How does a binder grip a surface where oily side chains lie among charged ones? Burying hydrophobic groups is rewarding, but covering a charge without offering it a partner carries a cost. The site here, made of helices and loops on a response regulatory domain-containing protein from the Bacteroidota/Chlorobiota group, poses that problem to a nanobody. Every structure and binding effect described is a computed prediction, and nothing has been measured.

The target: MSKDTVLVVEDDQLLREVIEDLLQIYEIKVKTVGSSIEADAWLEAHIPDIIICDLFLPTESGIQWLNKVSDRLIKRNSSVILLSADHQRTDEMLKDGPISPLVKHQLKKPFKNDELVRLINLLQVNT

The starting nanobody: QVQLVESGGGPVEAGGSLRLSCAASGRLYKFADKAWFRQAPGKEREFLSVLRPPDRPASIADSVKGRFTMSRDPAKITVYLQMNGLKPEDTAVYYCAASDQLFSGRYEPQEHYSDWGQGTQVTVSS

Predicted complex (target, then binder):
Amino acid sequence: MSKDTVLVVEDDQLLREVIEDLLQIYEIKVKTVGSSIEADAWLEAHIPDIIICDLFLPTESGIQWLNKVSDRLIKRNSSVILLSADHQRTDEMLKDGPISPLVKHQLKKPFKNDELVRLINLLQVNT
Amino acid sequence: QVQLVESGGGPVEAGGSLRLSCAASGRLYKFADKAWFRQAPGKEREFLSVLRPPDRPASIADSVKGRFTMSRDPAKITVYLQMNGLKPEDTAVYYCAASDQLFSGRYEPQEHYSDWGQGTQVTVSS
């Protein structure tokens, strides 16, 4: 039962602050970043056990970025949670990409704050 | 899930002031939208004000802007509604409400809020 590190990639600063505070109360190790560029820098020294990634990032889709970094995530067997407003569009973007097997859940916005925590705890037990 | 208890209501003369308090419990209350509503007899619940995390200034409904203010004591998990210049039409049951949803752009509909107090009566006499 190792303490897993969660990486959150979300461009909304207010949501990043809320998610970070929420996860810290539950003693979940978390790093939040606002862009794929910041995420790439963090990944040079760390590999998360769980990535929570917004479908739309400032410069590229979250899925396109996740596919680009998928080799390290696959090696770690990281779990991916996608944040999105539209599940249908997400399904089209996931098809045939290397990140697709690692995507364990899709959270539709808006979502309950305790739902995110429960999902993380579920993945930590199973990984 | 949060438990909410309102207090501070009662009778007041027109032009007077009241300060309502909402005591909250639950470990997730810090992350909730926190709102005041009121309901006059025979009417739907009316949105009055909301404080959204993290510590943003309150949004106040136009109908009470300039007369009502909402505040929070973060150290004591209590929110307040200061009501000044009260009028007979402010007579209602006042409710504290909390939402556990993130990323919602809508905070005025009562359906946004998952937890409600029992209410406190405010009666403004002419």

Residues are numbered sequentially along each chain, without an antibody numbering scheme. Each round makes replacements in the incumbent, the best design so far, and is judged against it.

## Round 1: four loop positions

Are R27F, F31Y, P53F and D100N together favourable or unfavourable for binding? Unfavourable, the prediction says. Neither this variant nor the starting nanobody settles reliably on the target, so the comparison is uncertain and no contacts explain it. The start remains the incumbent.

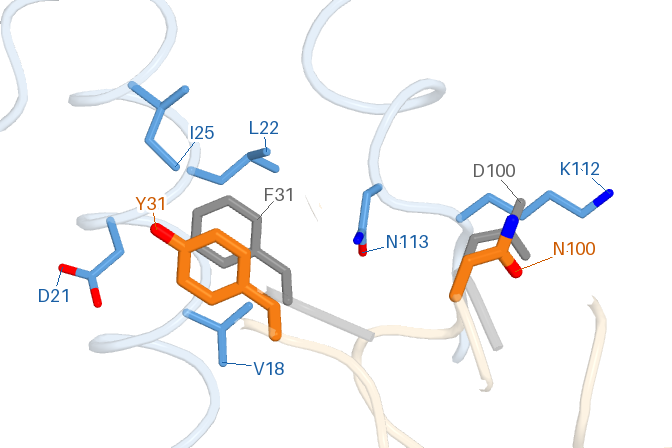
F31Y and D100N near target V18, D21, L22, K112 and N113, with old side chains gray, new ones orange and target residues blue. Here and below, any dashes link polar atoms that lie close in one sampled model; only those that persist from model to model count as bonds in the text.

## Round 2: valine at 31

On a budget that covers only improved binders, does F31V qualify? It qualifies; predicted binding rises greatly. The nanobody now has a well-defined placement, with V31 in CDR1 resting against target V18, L22 and D21. A compact hydrophobic side chain probably fits this stretch of helix where a phenyl ring is too large. F31V is carried forward.

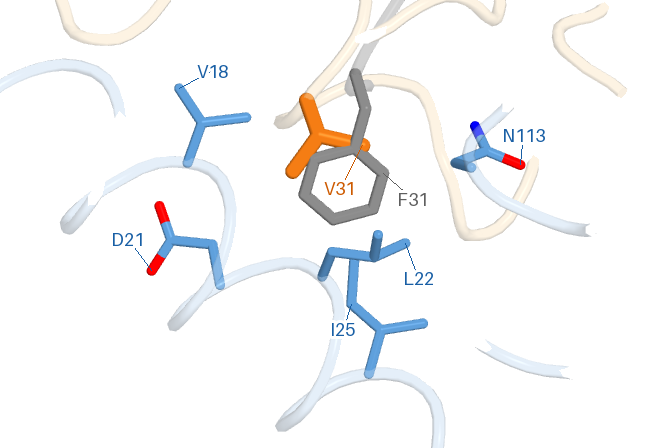
F31V beside target V18, D21, L22 and I25.

## Round 3: all three loops

Is this binder improved by L28I, P54R, R56S and F103Y? It appears not; modelled binding worsens. In CDR3, binder F103 lies among target E10, L15, I19, L83, K109 and F111, whereas Y103 keeps only L15 and adds D12, perhaps because its hydroxyl is awkward to bury.

Binder R54 gains a salt bridge to target D21 but leaves L14, while binder K30 loses its own bridge to D21. Binder residue 28 shifts from target I25 and Y26 to N113, and S56 only grazes target L14. No single replacement can be blamed, and none is kept.

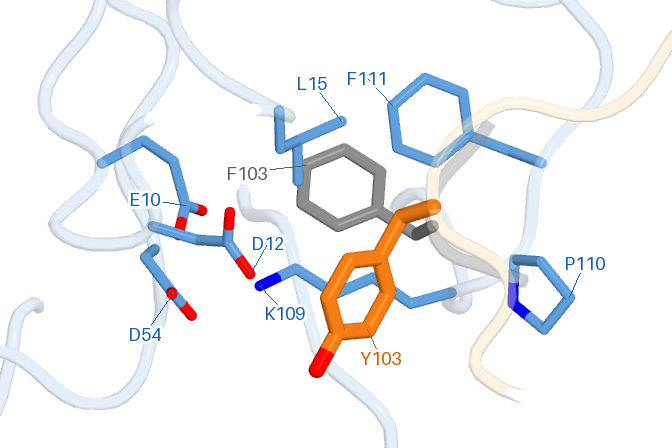
F103Y among target E10, D12, L15, K109 and F111.

## Round 4: methionine at 32

Does A32M count as favourable or unfavourable? Favourable, with a plain gain in computed binding. Binder A32 in CDR1 has no lasting contact with the target, and M32 merely brushes target N113, while binder R27 loses a hydrogen bond to the backbone of target I25. These contacts do not explain the gain, though the longer side chain might support the binder's own loops. A32M joins the incumbent.

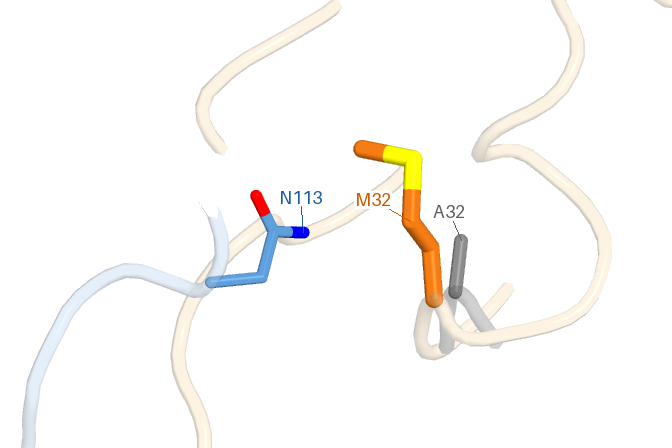
A32M near target N113.

## Round 5: tyrosine at 102

If only better binders are worth making, does L102Y make the cut? It doesn't; predicted binding drops sharply. Binder L102 in CDR3 lies against target F111 and N113 and forms a backbone-to-backbone hydrogen bond with F111. Tyrosine keeps all of this and also reaches target V18 and L22, but its neighbour F103 loses target E10, L83 and F111. The ring seems to win its contacts by displacing the loop, and L102 stays.

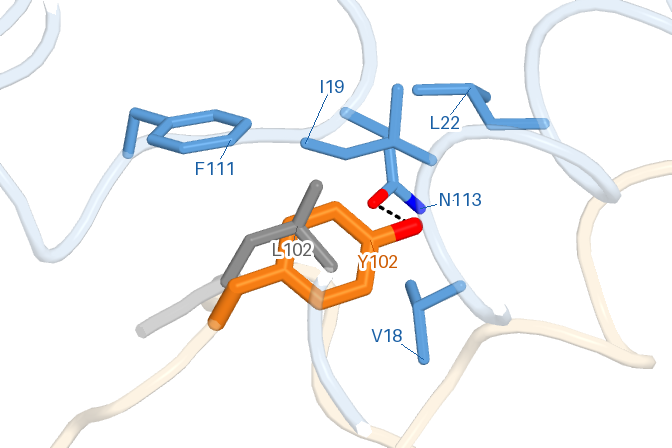
L102Y with target V18, I19, L22, F111 and N113.

## Round 6: tryptophan at 31

Does V31W improve this binder? It appears not; binding is predicted to be far worse. Valine nestles against target V18, D21 and L22, but with tryptophan the nanobody has no dependable placement. As with the original phenylalanine, an aromatic ring probably needs more room than the helix leaves. V31 is retained.

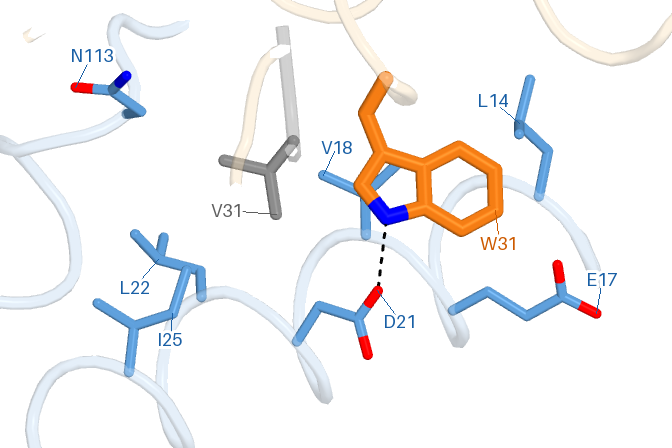
V31W near target V18, D21, L22 and I25.

## Round 7: valine at 56

Is R56V favourable or unfavourable? Neither; it looks neutral in the model. Binder R56 in CDR2 leans on target L14, and the shorter valine hardly reaches it. Neither that contact nor the positive charge seems to contribute much. The incumbent keeps R56.

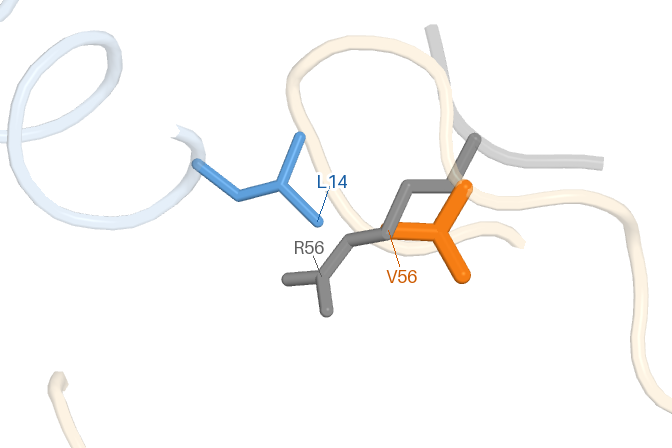
R56V beside target L14.

## Round 8: serine at 30

With funds only for gains in binding, does K30S qualify? It doesn't; computed binding is flat. Binder K30 in CDR1 forms a salt bridge with target D21, which serine gives up for a faint touch on target I25. Surface ion pairs often yield little because water solvates both partners well, and that may apply here. K30 stays.

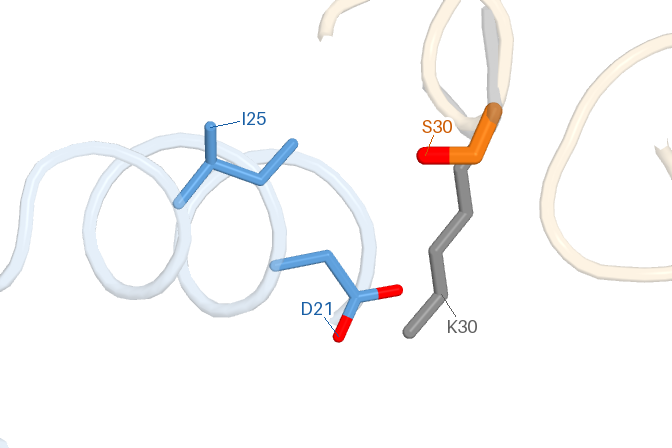
K30S with target D21 and I25.

## Round 9: glutamate at 100

Is the binder improved by D100E? It appears not; predicted binding weakens. Binder D100 in CDR3 rests against target K112, and its backbone hydrogen-bonds to that of target N113. Glutamate keeps the bond but leaves K112 and brings its negative charge close to target D114, so repulsion is a plausible cause. Binder F103 also loses target E10. D100 is kept.

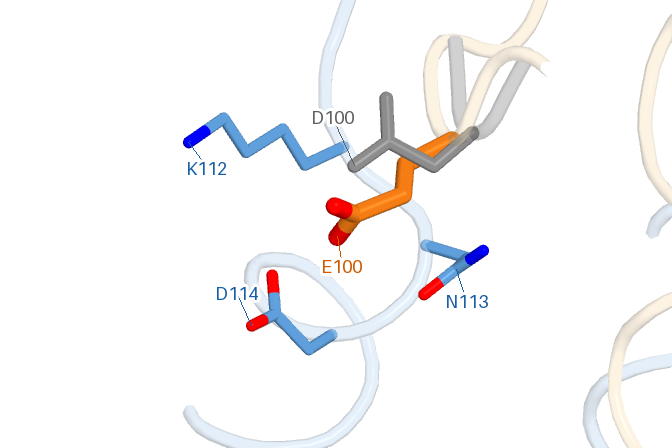
D100E near target K112, N113 and D114.

## Round 10: isoleucine at 28

Is L28I, on its own, favourable or unfavourable? Neither; the prediction is about level. This CDR1 residue trades target I25 and Y26 for N113. Binder R27 regains its hydrogen bond to the backbone of target I25, while binder K30 loses packing against target D21. The small exchanges may cancel, and the incumbent stands.

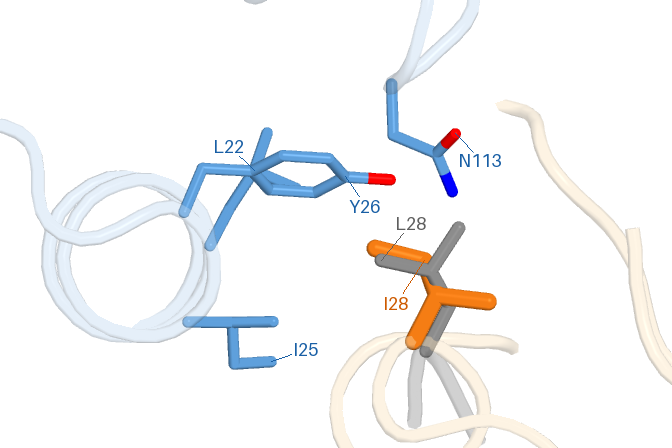
L28I among target L22, I25, Y26 and N113.

## Round 11: four positions in CDR3

Do D100N, F103G, S104L and G105S together earn a place in a budget reserved for improvements? They don't; modelled binding is essentially unchanged. Binder N100 keeps the backbone bond to target N113 but leaves K112. Binder residue 104 still meets target P110, and 105 still has no stable contact.

Glycine at 103 surrenders the ring's broad contacts and only skims target L15, K109 and P110, while binder L102 gains target V18. Either the ring matters less than its contacts suggest or the other replacements compensate. The set is dropped.

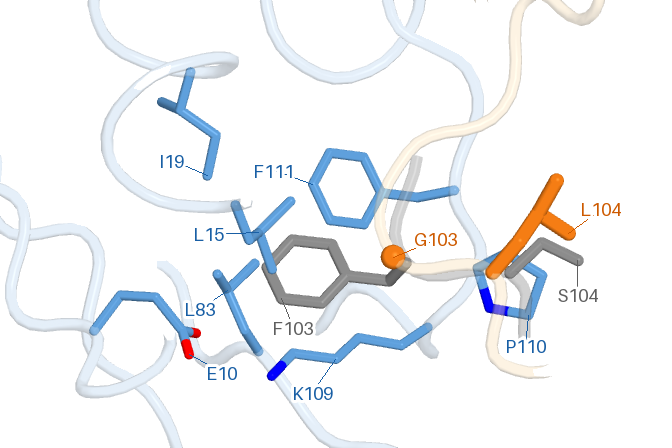
F103G and S104L with target L15, I19, L83, K109, P110 and F111.

## Round 12: tyrosine at 100

Is this a better binder with D100Y? It appears not; computed binding falls steeply. Aspartate sits by target K112 and bonds through its backbone to N113, whereas the tyrosine variant cannot be placed with confidence. A bulky ring may keep the two backbones from meeting. The incumbent is unchanged.

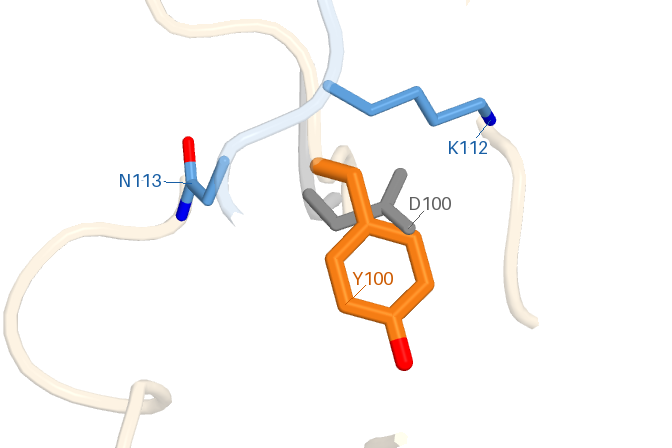
D100Y beside target K112 and N113.

## Round 13: isoleucine at 54

Is P54I favourable or unfavourable for binding? Strongly unfavourable, as predicted here. Both residues contact target L14 and E17, and the only loss is binder K30's packing against target D21, so the contacts hardly account for the drop. Proline restricts the backbone and may hold CDR2 in a useful shape. P54 stays.

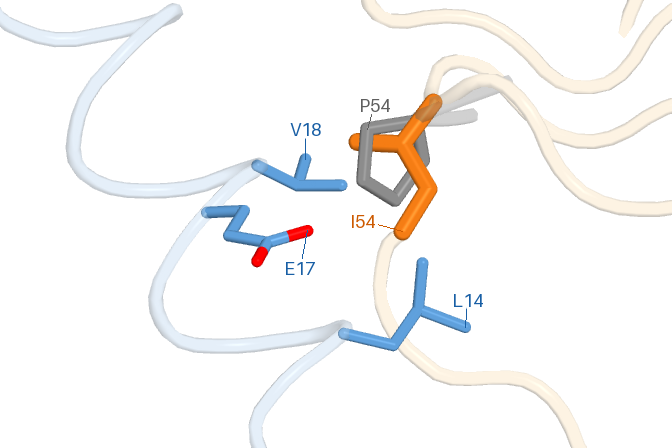
P54I against target L14, E17 and V18.

## Round 14: glycine at 31

If spending is limited to stronger binders, does V31G qualify? It doesn't; expected binding is far lower. Glycine has no side chain to offer target V18, D21 and L22, and the complex becomes ill-defined. Given the aromatic results, this position seems to need enough bulk to meet the helix without crowding it. V31 remains.

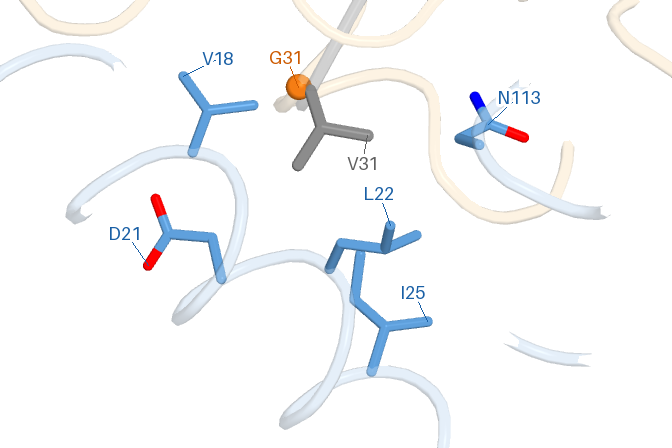
V31G, laid onto the earlier design's pose, near target V18, D21 and L22.

## Round 15: CDR1 and CDR3 together

Is the binder improved by L28P, D100S, L102I and F103G? It appears so; predicted binding is plainly better. Binder I102 keeps target F111 and N113, including the backbone bond to F111, and adds V18. Binder S100 leaves target K112 but preserves the backbone bond to N113, with no charge to oppose D114.

Binder P28 and G103 touch the target only lightly, and P53 loses target V18. Binder K30 moves from target D21 to I25, whose backbone again hydrogen-bonds to binder R27. The gain may reflect a better-seated CDR3, but no replacement can take individual credit. All four enter the incumbent.

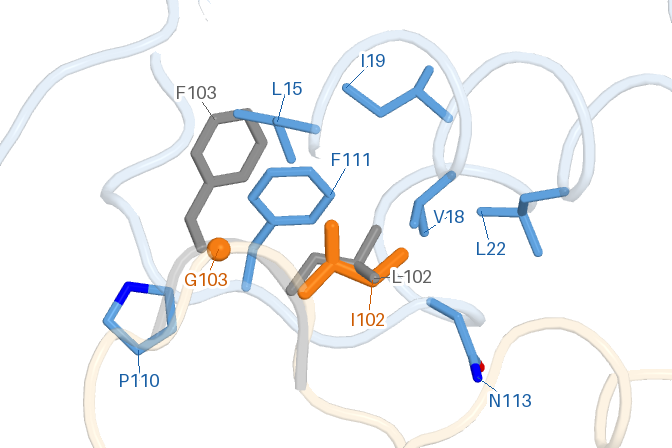
L102I and F103G with target L15, V18, P110, F111 and N113.

## Round 16: serine at 30 again

In this new setting, is K30S favourable or unfavourable? Neither; it again looks neutral in the prediction. Binder K30 now lies against target I25 without a salt bridge, and serine weakens that contact to a graze. The lysine seems dispensable in both settings, though the incumbent keeps it.

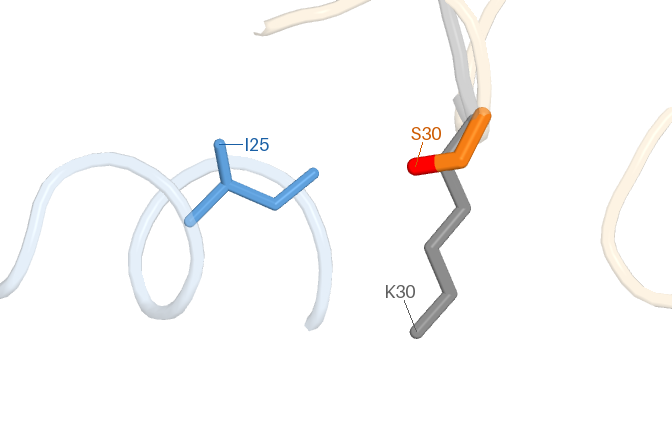
K30S beside target I25.

## Round 17: positions 30, 100, 102 and 104

Would K30Q, S100M, I102V and S104T pass a rule of paying only for improvements? They wouldn't; modelled binding declines greatly. In the incumbent, K30 meets target I25, S104 meets target P110, and S100 and I102 form the backbone bonds to target N113 and F111. The variant has no trustworthy placement. Methionine may crowd position 100, or valine may underfill 102, but the effects cannot be separated. None is adopted.

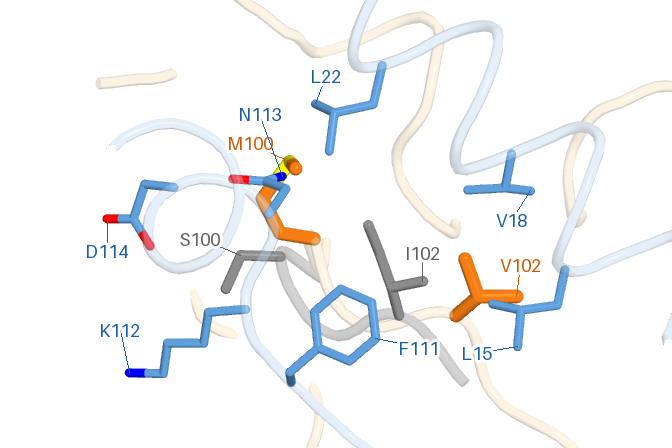
I102V and S100M, laid onto the earlier design's pose, near target V18, F111, K112 and N113.

## Round 18: tryptophan at 56

Does R56W improve this binder? It appears not; computed binding worsens. Arginine and tryptophan both lie against target L14, so the contacts leave the loss unexplained. Since valine is tolerated in an earlier design, a large rigid ring is a likelier problem than the missing charge. R56 stays.

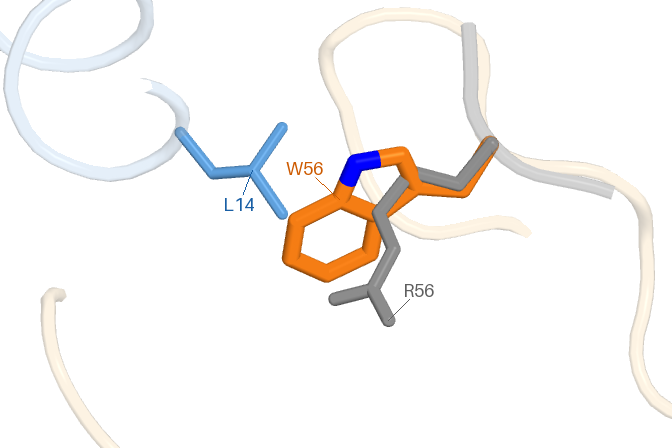
R56W against target L14.

## What does this target want?

The best design comes from round 15 and carries L28P, F31V, A32M, D100S, L102I and F103G. It has a confidently modelled interface and is predicted to bind far better than the start.

Its sequence: QVQLVESGGGPVEAGGSLRLSCAASGRPYKVMDKAWFRQAPGKEREFLSVLRPPDRPASIADSVKGRFTMSRDPAKITVYLQMNGLKPEDTAVYYCAASSQIGSGRYEPQEHYSDWGQGTQVTVSS

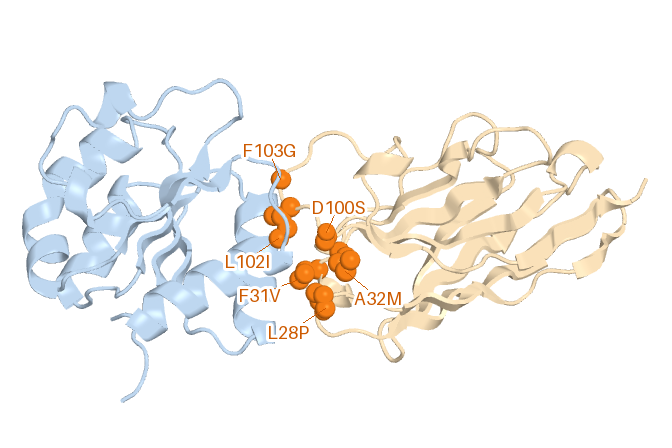
The whole final complex, with the target pale blue, the binder pale orange and side chains that differ from the start shown as orange spheres.

The predictions favour a compact hydrophobic residue at binder position 31, against the target helix at D21 and L22. Valine suits it, while aromatic rings and glycine do not. They also favour a CDR3 whose backbone pairs with target F111 and N113, with leucine or isoleucine at binder position 102 and a short side chain such as serine or aspartate at 100. Tyrosine at either position is best avoided, as is glutamate at 100, which approaches target D114.

In CDR2, the predictions favour keeping P54 against target L14 and E17. In CDR1 they prefer methionine to alanine at 32, for unclear reasons. Binder R27 adds contacts with target I25 and Y26, and binder Q101 and S104 flank target P110, though none is tested alone. Binder position 30 tolerates serine, 56 tolerates valine but not tryptophan, and 103 can do without its ring in the combinations tried. Overall, the predictions favour well-fitted aliphatic side chains and backbone hydrogen bonds over added bulk or surface salt bridges.